The target is a bacterial PAS domain-containing protein.

Target sequence: MDHVKKNPDHVDLLEDLTATGTWYLDLRTMTFTEMSEKNYEIYGISKEKPPSYEDFLFNYVFLDDQPYCEQKRLEILQGQGPEKFLLEFRIIKQDTGVVHQQRVLVQRVEDGENNLIGLRGATTDCGPVLKMRSM

Starting minibinder sequence: SLEELARRVAESIEKLEGFIEQQEERLRRAPPGEVEDILFNLRLLRYNYRRYVERYRRVVAAIRRAGQ

The predicted pose of the binder on its target:
């Protein structure tokens, strides 16, 4: 009997179909300690070393979008806003140098004593930022 | 610290210089149908680069004002 509600092949297909990767940020280390295969492809980064939040914010996120990302991080950490946060910002793919639009859904993770220990989320790659074309 | 921030900004500038060079090389070999997309990406990268250089200058000025 297959595992109910959990099939790795189905998750991989959904991630490919939607260009979406998943991740977990450990707030004690400020490091992305879990990242799906798709997410490494989305950022164009090596699996050899998990990125830090500082790598993400200062190296991957497009400069004009960095204050927005940092403000959202602070709102999330302070317990403000919705249970699930939808963020939209640009990144620079580290392998190609192409600027891409991202859509990210983020949720807080607490331990059994209601301490905030992590953030988990899903990142959809919306593709290269393109000039609006006349039709 | 300001010194750590300066180092991080300098690293970002170096990475952006590499990305710009990569996209410039891509442009030299590009099929006509890709040219506008590559040029738009270069515009974004060059804008980002100029903003990082401005930030670096401000951070260095702040270090100097602090008597470092």
């Amino acid at each position: 009997m297959d595992h109910v509600k959990k099939n790795p092949d189905h998750v991989d297909l959904l991630e490919d179909l939607t260009a979406t990767g998943t991740w977990y940020l450990d707030l004690r280390t400020m490091t992305f300690t879990e990242m799906s295969e798709k997410n490494y492809e989305i950022y164009g980064i090596s699996k050899e070393k998990p990125p830090s939040y500082e790598d993400f914010l200062f190296n991957y996120v497009f400069l004009d979008d960095q204050p927005y990302c940092e403000q959202k991080r602070l709102e999330i950490l302070q317990g403000q806003g919705p249970e699930k946060f939808l963020l939209e910002f640009r990144i620079i793919k580290q392998d190609t140098g192409v600027v891409h639009q991202q859509r990210v859904l983020v949720q807080r993770v607490e331990d059994g004593e209601n301490n905030l220990i992590g953030l988990r989320g899903a990142t959809t790659d919306c593709g290269p930022v393109l000039k609006m074309r006349s039709m | 610290s300001l010194e750590e921030l300066a180092r991080r900004v300098a690293e970002s500038i170096e990475k952006l210089e590499g990305f710009i060079e990569q996209q410039e090389e891509r442009l030299r070999r590009a099929p006509p149908g890709e040219v506008e997309d590559i040029l738009f990406n270069l515009r974004l990268l060059r804008y980002n680069y100029r903003r990082y250089v401005e930030r670096y200058r401000r951070v260095v000025a702040a270090i100097r004002r602090a008597g470092q």

All structures and binding outcomes here are computed predictions, and none comes from a laboratory measurement.

## Variant 1: R8→E and F19→K

In the binder's first helix, R8 forms a salt bridge with target E54, and F19 rests against target I92, Q94 and G97. With both replaced, the variant scores far below the parent sequence, here the starting design. It cannot be placed reliably on the target. Charge repulsion at E54 and the burial of a lysine are both plausible causes.

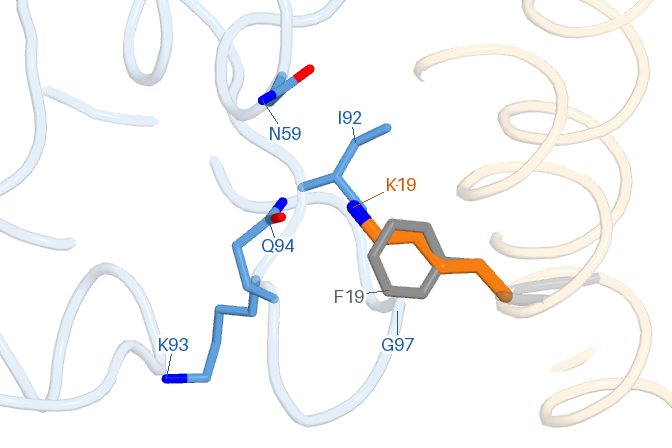
F19→K laid onto the parent pose near target I92, Q94 and G97, with the old side chain gray, the new one orange and target residues blue. Only one of the repeated predictions is pictured each time, with dashes for its possible hydrogen bonds; a bond that most other predictions lack is treated as absent in the text.

## Variant 2: N41→Y and Y47→R

In the binder's second helix, N41 hydrogen-bonds to the backbone of target G97 and V99, while Y47 lies against target F62 and hydrogen-bonds to D64. Computed binding goes down sharply, and no dependable pose emerges. Tyrosine may be too large for asparagine's place beside the strand, and arginine may replace an aromatic ring poorly.

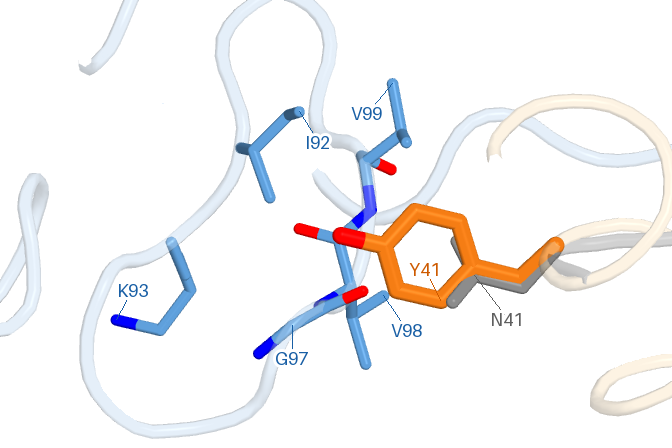
N41→Y laid onto the parent pose near target G97, V98 and V99.

## Variant 3: R8→E and Q22→H

Binder R8 pairs with target E54, and Q22 touches target T96 and hydrogen-bonds to the D95 backbone. The predicted effect is negative. E8 sits near the like-charged E54, H22 only grazes T96, and binder K15 loses contact with target N59. Either the repulsion or the missing hydrogen bond could be responsible.

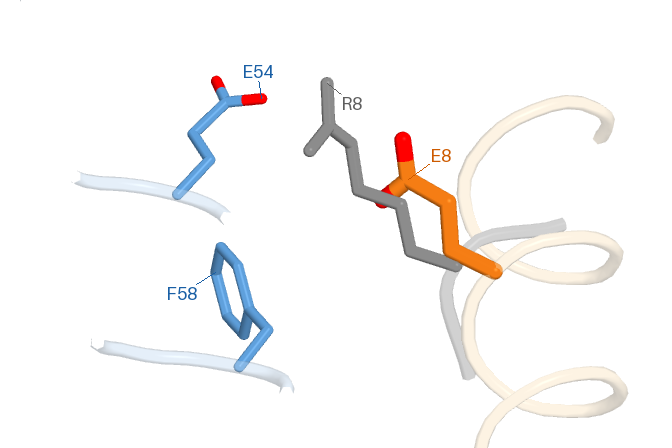
R8→E beside target E54 and F58.

## Variant 4: S12→A and L44→I

Binder S12 hydrogen-bonds to the backbone of target F58, and L44 nestles among target F62, V99 and V129. The modelled interface deteriorates badly. A12 merely brushes target L63, I44 keeps F62 and V129 but misses V99, and binder Y47 lets go of target D64. Isoleucine branches closer to the backbone than leucine and may fit poorly, though the lost serine bond could also matter.

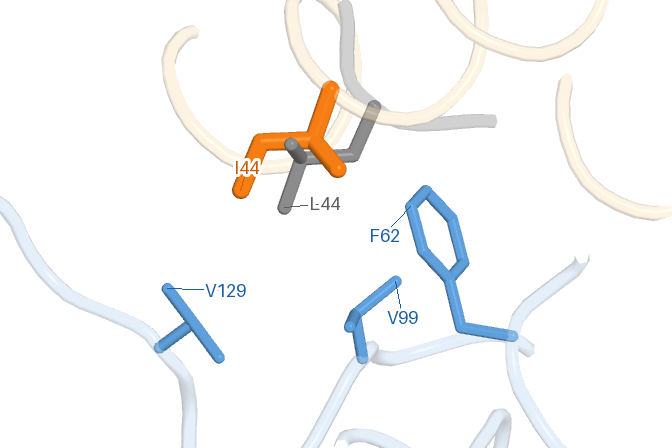
L44→I among target F62, V99 and V129.

## Variant 5: R51→P and Y52→K

Both binder residues lean on target L63. R51 also forms a salt bridge with target D64, and Y52 hydrogen-bonds to target Q66 and the F58 backbone. These edits are predicted to impair binding. The polar contacts vanish, leaving K52 against L63 and P51 scarcely reaching it. Proline, which has no backbone amide hydrogen, may also weaken the helix.

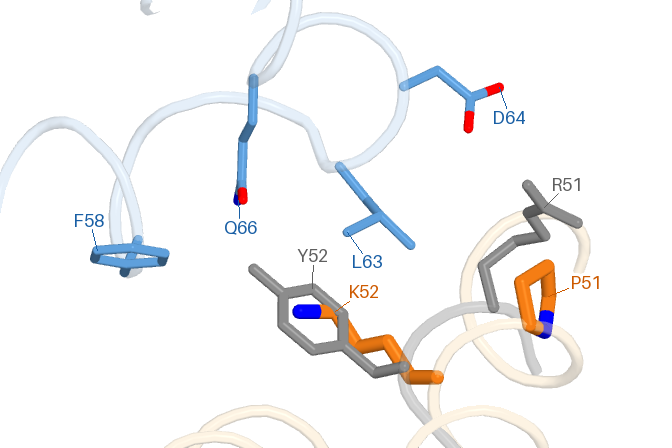
R51→P and Y52→K with target F58, L63, D64 and Q66.

## Variant 6: L45→Y and Y47→H

Binder L45 sits against target I92, and Y47 engages target F62 and D64. Computed binding goes far down, with no trustworthy pose to inspect. Tyrosine might crowd I92, while the smaller histidine might fail to span F62 and D64.

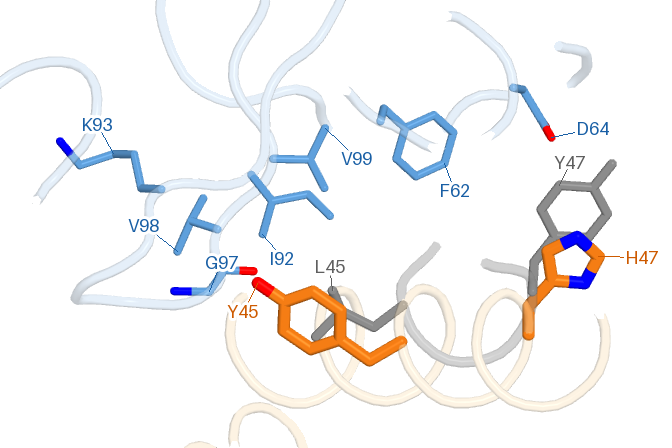
L45→Y and Y47→H with target F62, D64, I92 and V99.

## Variant 7: Y47→W and R55→F

Binder Y47 lies along target F62 and D64, and R55 hydrogen-bonds to target Q66. This variant scores below the parent sequence. W47 still hydrogen-bonds to D64 but loses the tyrosine's packing, and F55 finds no lasting partner. Keeping the D64 bond apparently does not make up for these losses.

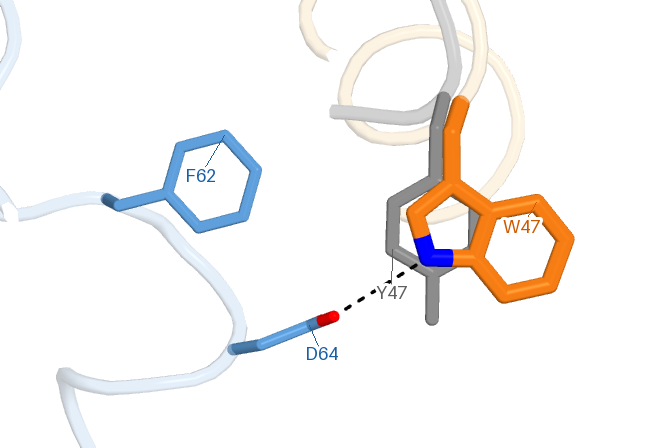
Y47→W beside target F62 and D64.

## Variant 8: E36→Q and L45→T

Binder E36 forms a salt bridge with target R133, and L45 makes hydrophobic contact with target I92. The predicted effect is strongly negative, and the binder's placement becomes uncertain. The small, polar threonine may cover I92 poorly, but its effect cannot be separated from the loss of glutamate's charge.

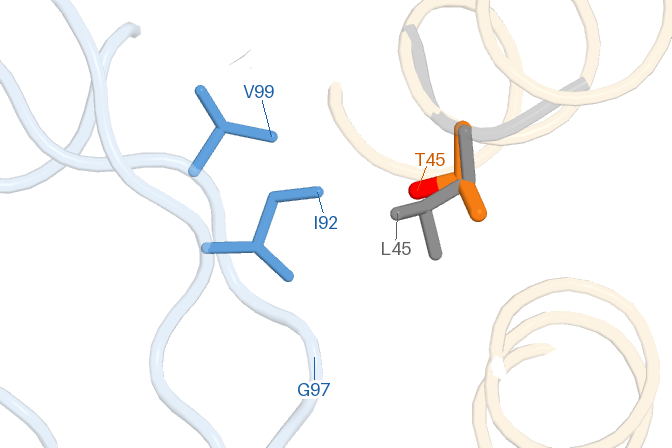
L45→T near target I92, G97 and V99.

## Variant 9: R43→E and R58→E

Binder R43 lies near target K131, another positive residue, while R58 has no regular partner on the target. Computed binding goes up, and both edits enter the parent sequence. Neither glutamate makes a steady target contact, and binder K15 loses its contact with target N59. Relief of repulsion at K131 is a reasonable explanation, although the change in overall charge could contribute.

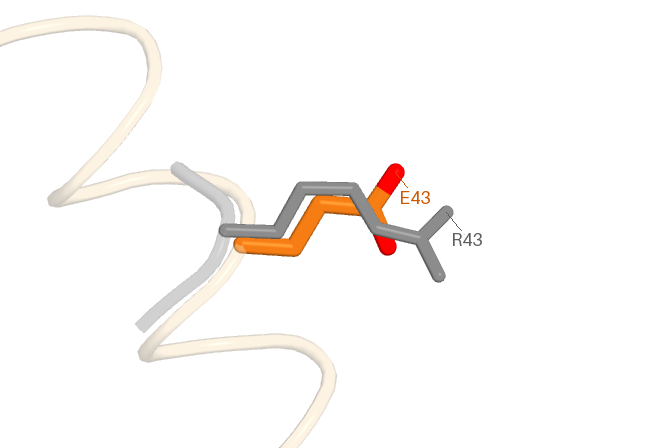
R43→E, with no target residue near enough to be drawn.

## Variant 10: R8→N and Q23→N

In the new parent sequence, R8 pairs with target E54 and touches F58, while Q23 hydrogen-bonds to the backbone of target T96. The variant scores about level with the parent sequence, and its edits are not kept. N8 disengages from the target, whereas N23 preserves the backbone bond. The salt bridge may be dispensable, unless N23 offsets its loss.

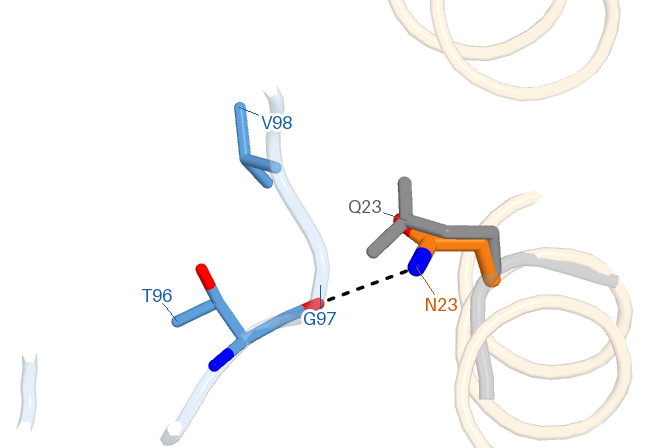
Q23→N beside target T96, G97 and V98.

## Variant 11: E36→D and R51→K

Binder E36 has no steady target contact in this parent sequence, while R51 touches target L63 and pairs with D64. Computed binding is essentially unchanged, so the parent sequence stays. D36 is likewise unengaged, and K51 retains L63 without the salt bridge. That bridge therefore seems to contribute little.

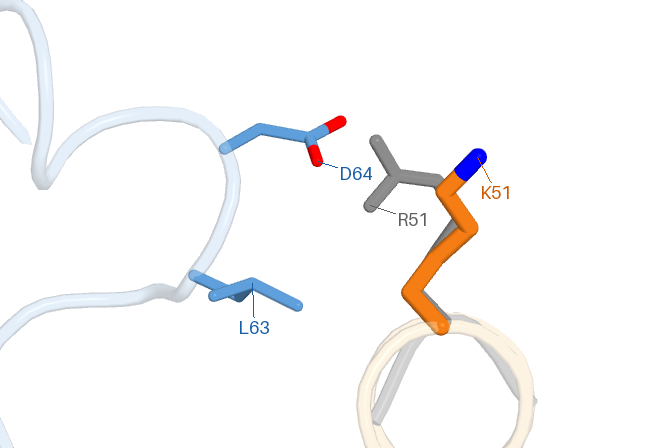
R51→K beside target L63 and D64.

## Variant 12: F19→L and E36→W

The ring of binder F19 covers target I92, Q94 and G97, and E36 is unpaired. With these edits, the modelled interface deteriorates. L19 retains only G97, W36 skims target K131 and R133, and binder Q23 gains contact with G97. Leucine is hydrophobic too, but it probably lacks the breadth to cover this patch.

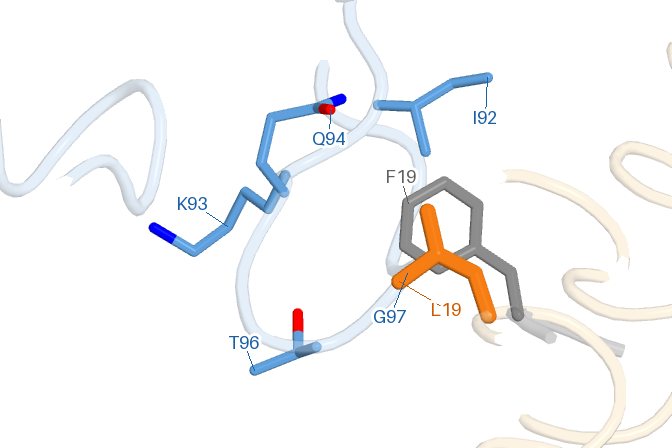
F19→L near target I92, Q94 and G97.

## Variant 13: R8→N and F19→S

Binder R8 contacts target E54 and F58, and F19 spans target I92, Q94 and G97. The pair of edits is predicted to impair binding severely. N8 has no lasting contact, S19 hardly reaches I92 and G97, and binder Q23 again settles against G97. Because R8→N is tolerated in variant 10, losing the aromatic ring is the likelier cause.

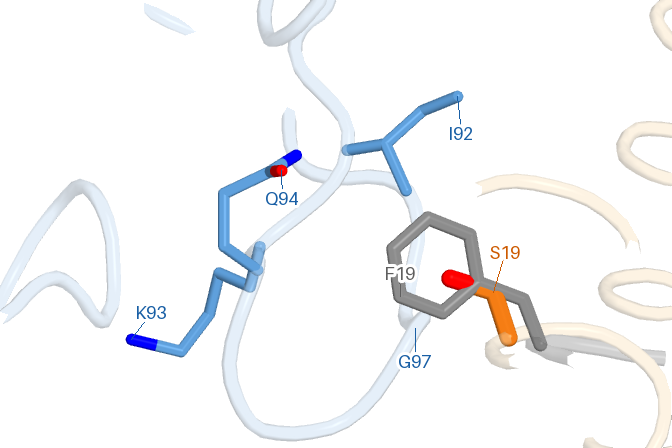
F19→S near target I92, Q94 and G97.

## Variant 14: F19→W and L44→V

Binder F19 lies over target I92, Q94 and G97, and L44 meets target F62, V99 and V129. The variant scores far below the parent sequence and yields no reliable pose. Tryptophan may be too bulky for its site, or valine too short for its own.

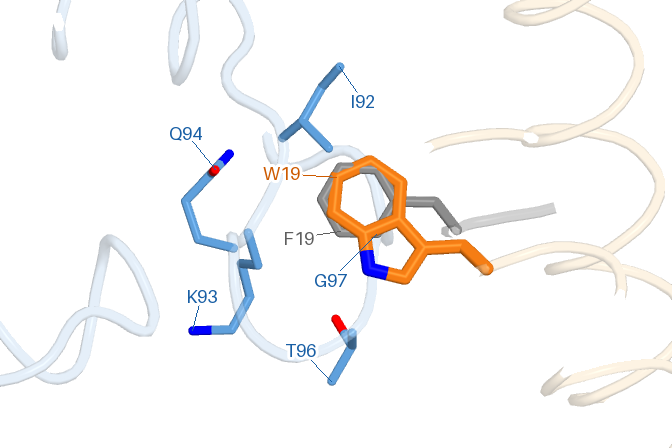
F19→W near target I92, Q94, T96 and G97.

## Variant 15: Q23→N and Y49→R

Binder Q23 hydrogen-bonds to the backbone of target T96, and Y49 makes no consistent target contact. The predicted effect is positive, and both edits join the parent sequence. N23 holds the same bond and R49 remains unengaged, so the contacts do not explain the gain. Q23→N also appears in the neutral variant 10, which hints at a role for R49, but neither edit is tested alone.

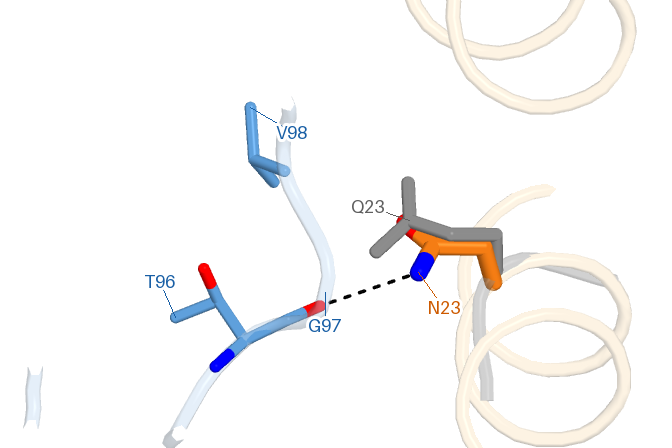
Q23→N with target T96, G97 and V98.

## Variant 16: E11→S and Y52→Q

Binder E11 has no regular target partner, while Y52 rests on target L63 and hydrogen-bonds to Q66 and the F58 backbone. Computed binding stays about the same, and the edits are left behind. S11 is also unengaged, and Q52 keeps only the L63 contact. The tyrosine's hydrogen bonds thus appear expendable, suggesting that variant 5 suffers more from its proline or its new lysine.

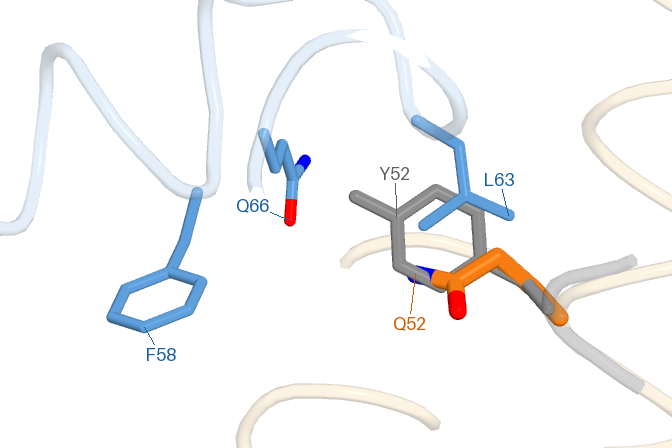
Y52→Q beside target F58, L63 and Q66.

## What the target wants from a binder

The best design is variant 15, which carries Q23→N, R43→E, Y49→R and R58→E. It scores far above the starting design, and its interface is predicted with confidence.

Final sequence: SLEELARRVAESIEKLEGFIEQNEERLRRAPPGEVEDILFNLELLRYNRRRYVERYREVVAAIRRAGQ

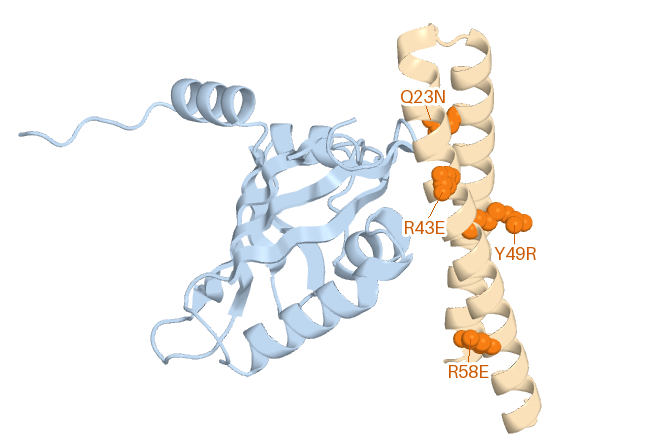
The final complex, with the target pale blue, the binder pale orange and the side chains that differ from the start as orange spheres.

The predictions favor a closely fitted hydrophobic core: binder F19 over target I92, Q94 and G97, L45 against I92, L44 among F62, V99 and V129, and Y47 along F62 and D64. Every variant that alters one of these binder residues scores below its parent sequence, even when the substitution is conservative, though each carries a second edit. Binder F40, never edited, extends the packing to target V129, L130 and K131.

Beside this core, the favored design uses amide side chains to hydrogen-bond to the target backbone: binder Q22 to D95, N23 to T96, N41 to G97 and V99, and N48 to L63. Binder positions 8, 51 and 52 appear more forgiving, since their polar contacts can be lost with little change in computed binding.

The predictions also favor avoiding like charges, such as a positive side chain near target K131 or a negative one near target E54, and keeping proline out of the contact helix. Neither predicted gain adds a steady contact, which suggests preserving the core and exploring the charged and polar residues around it.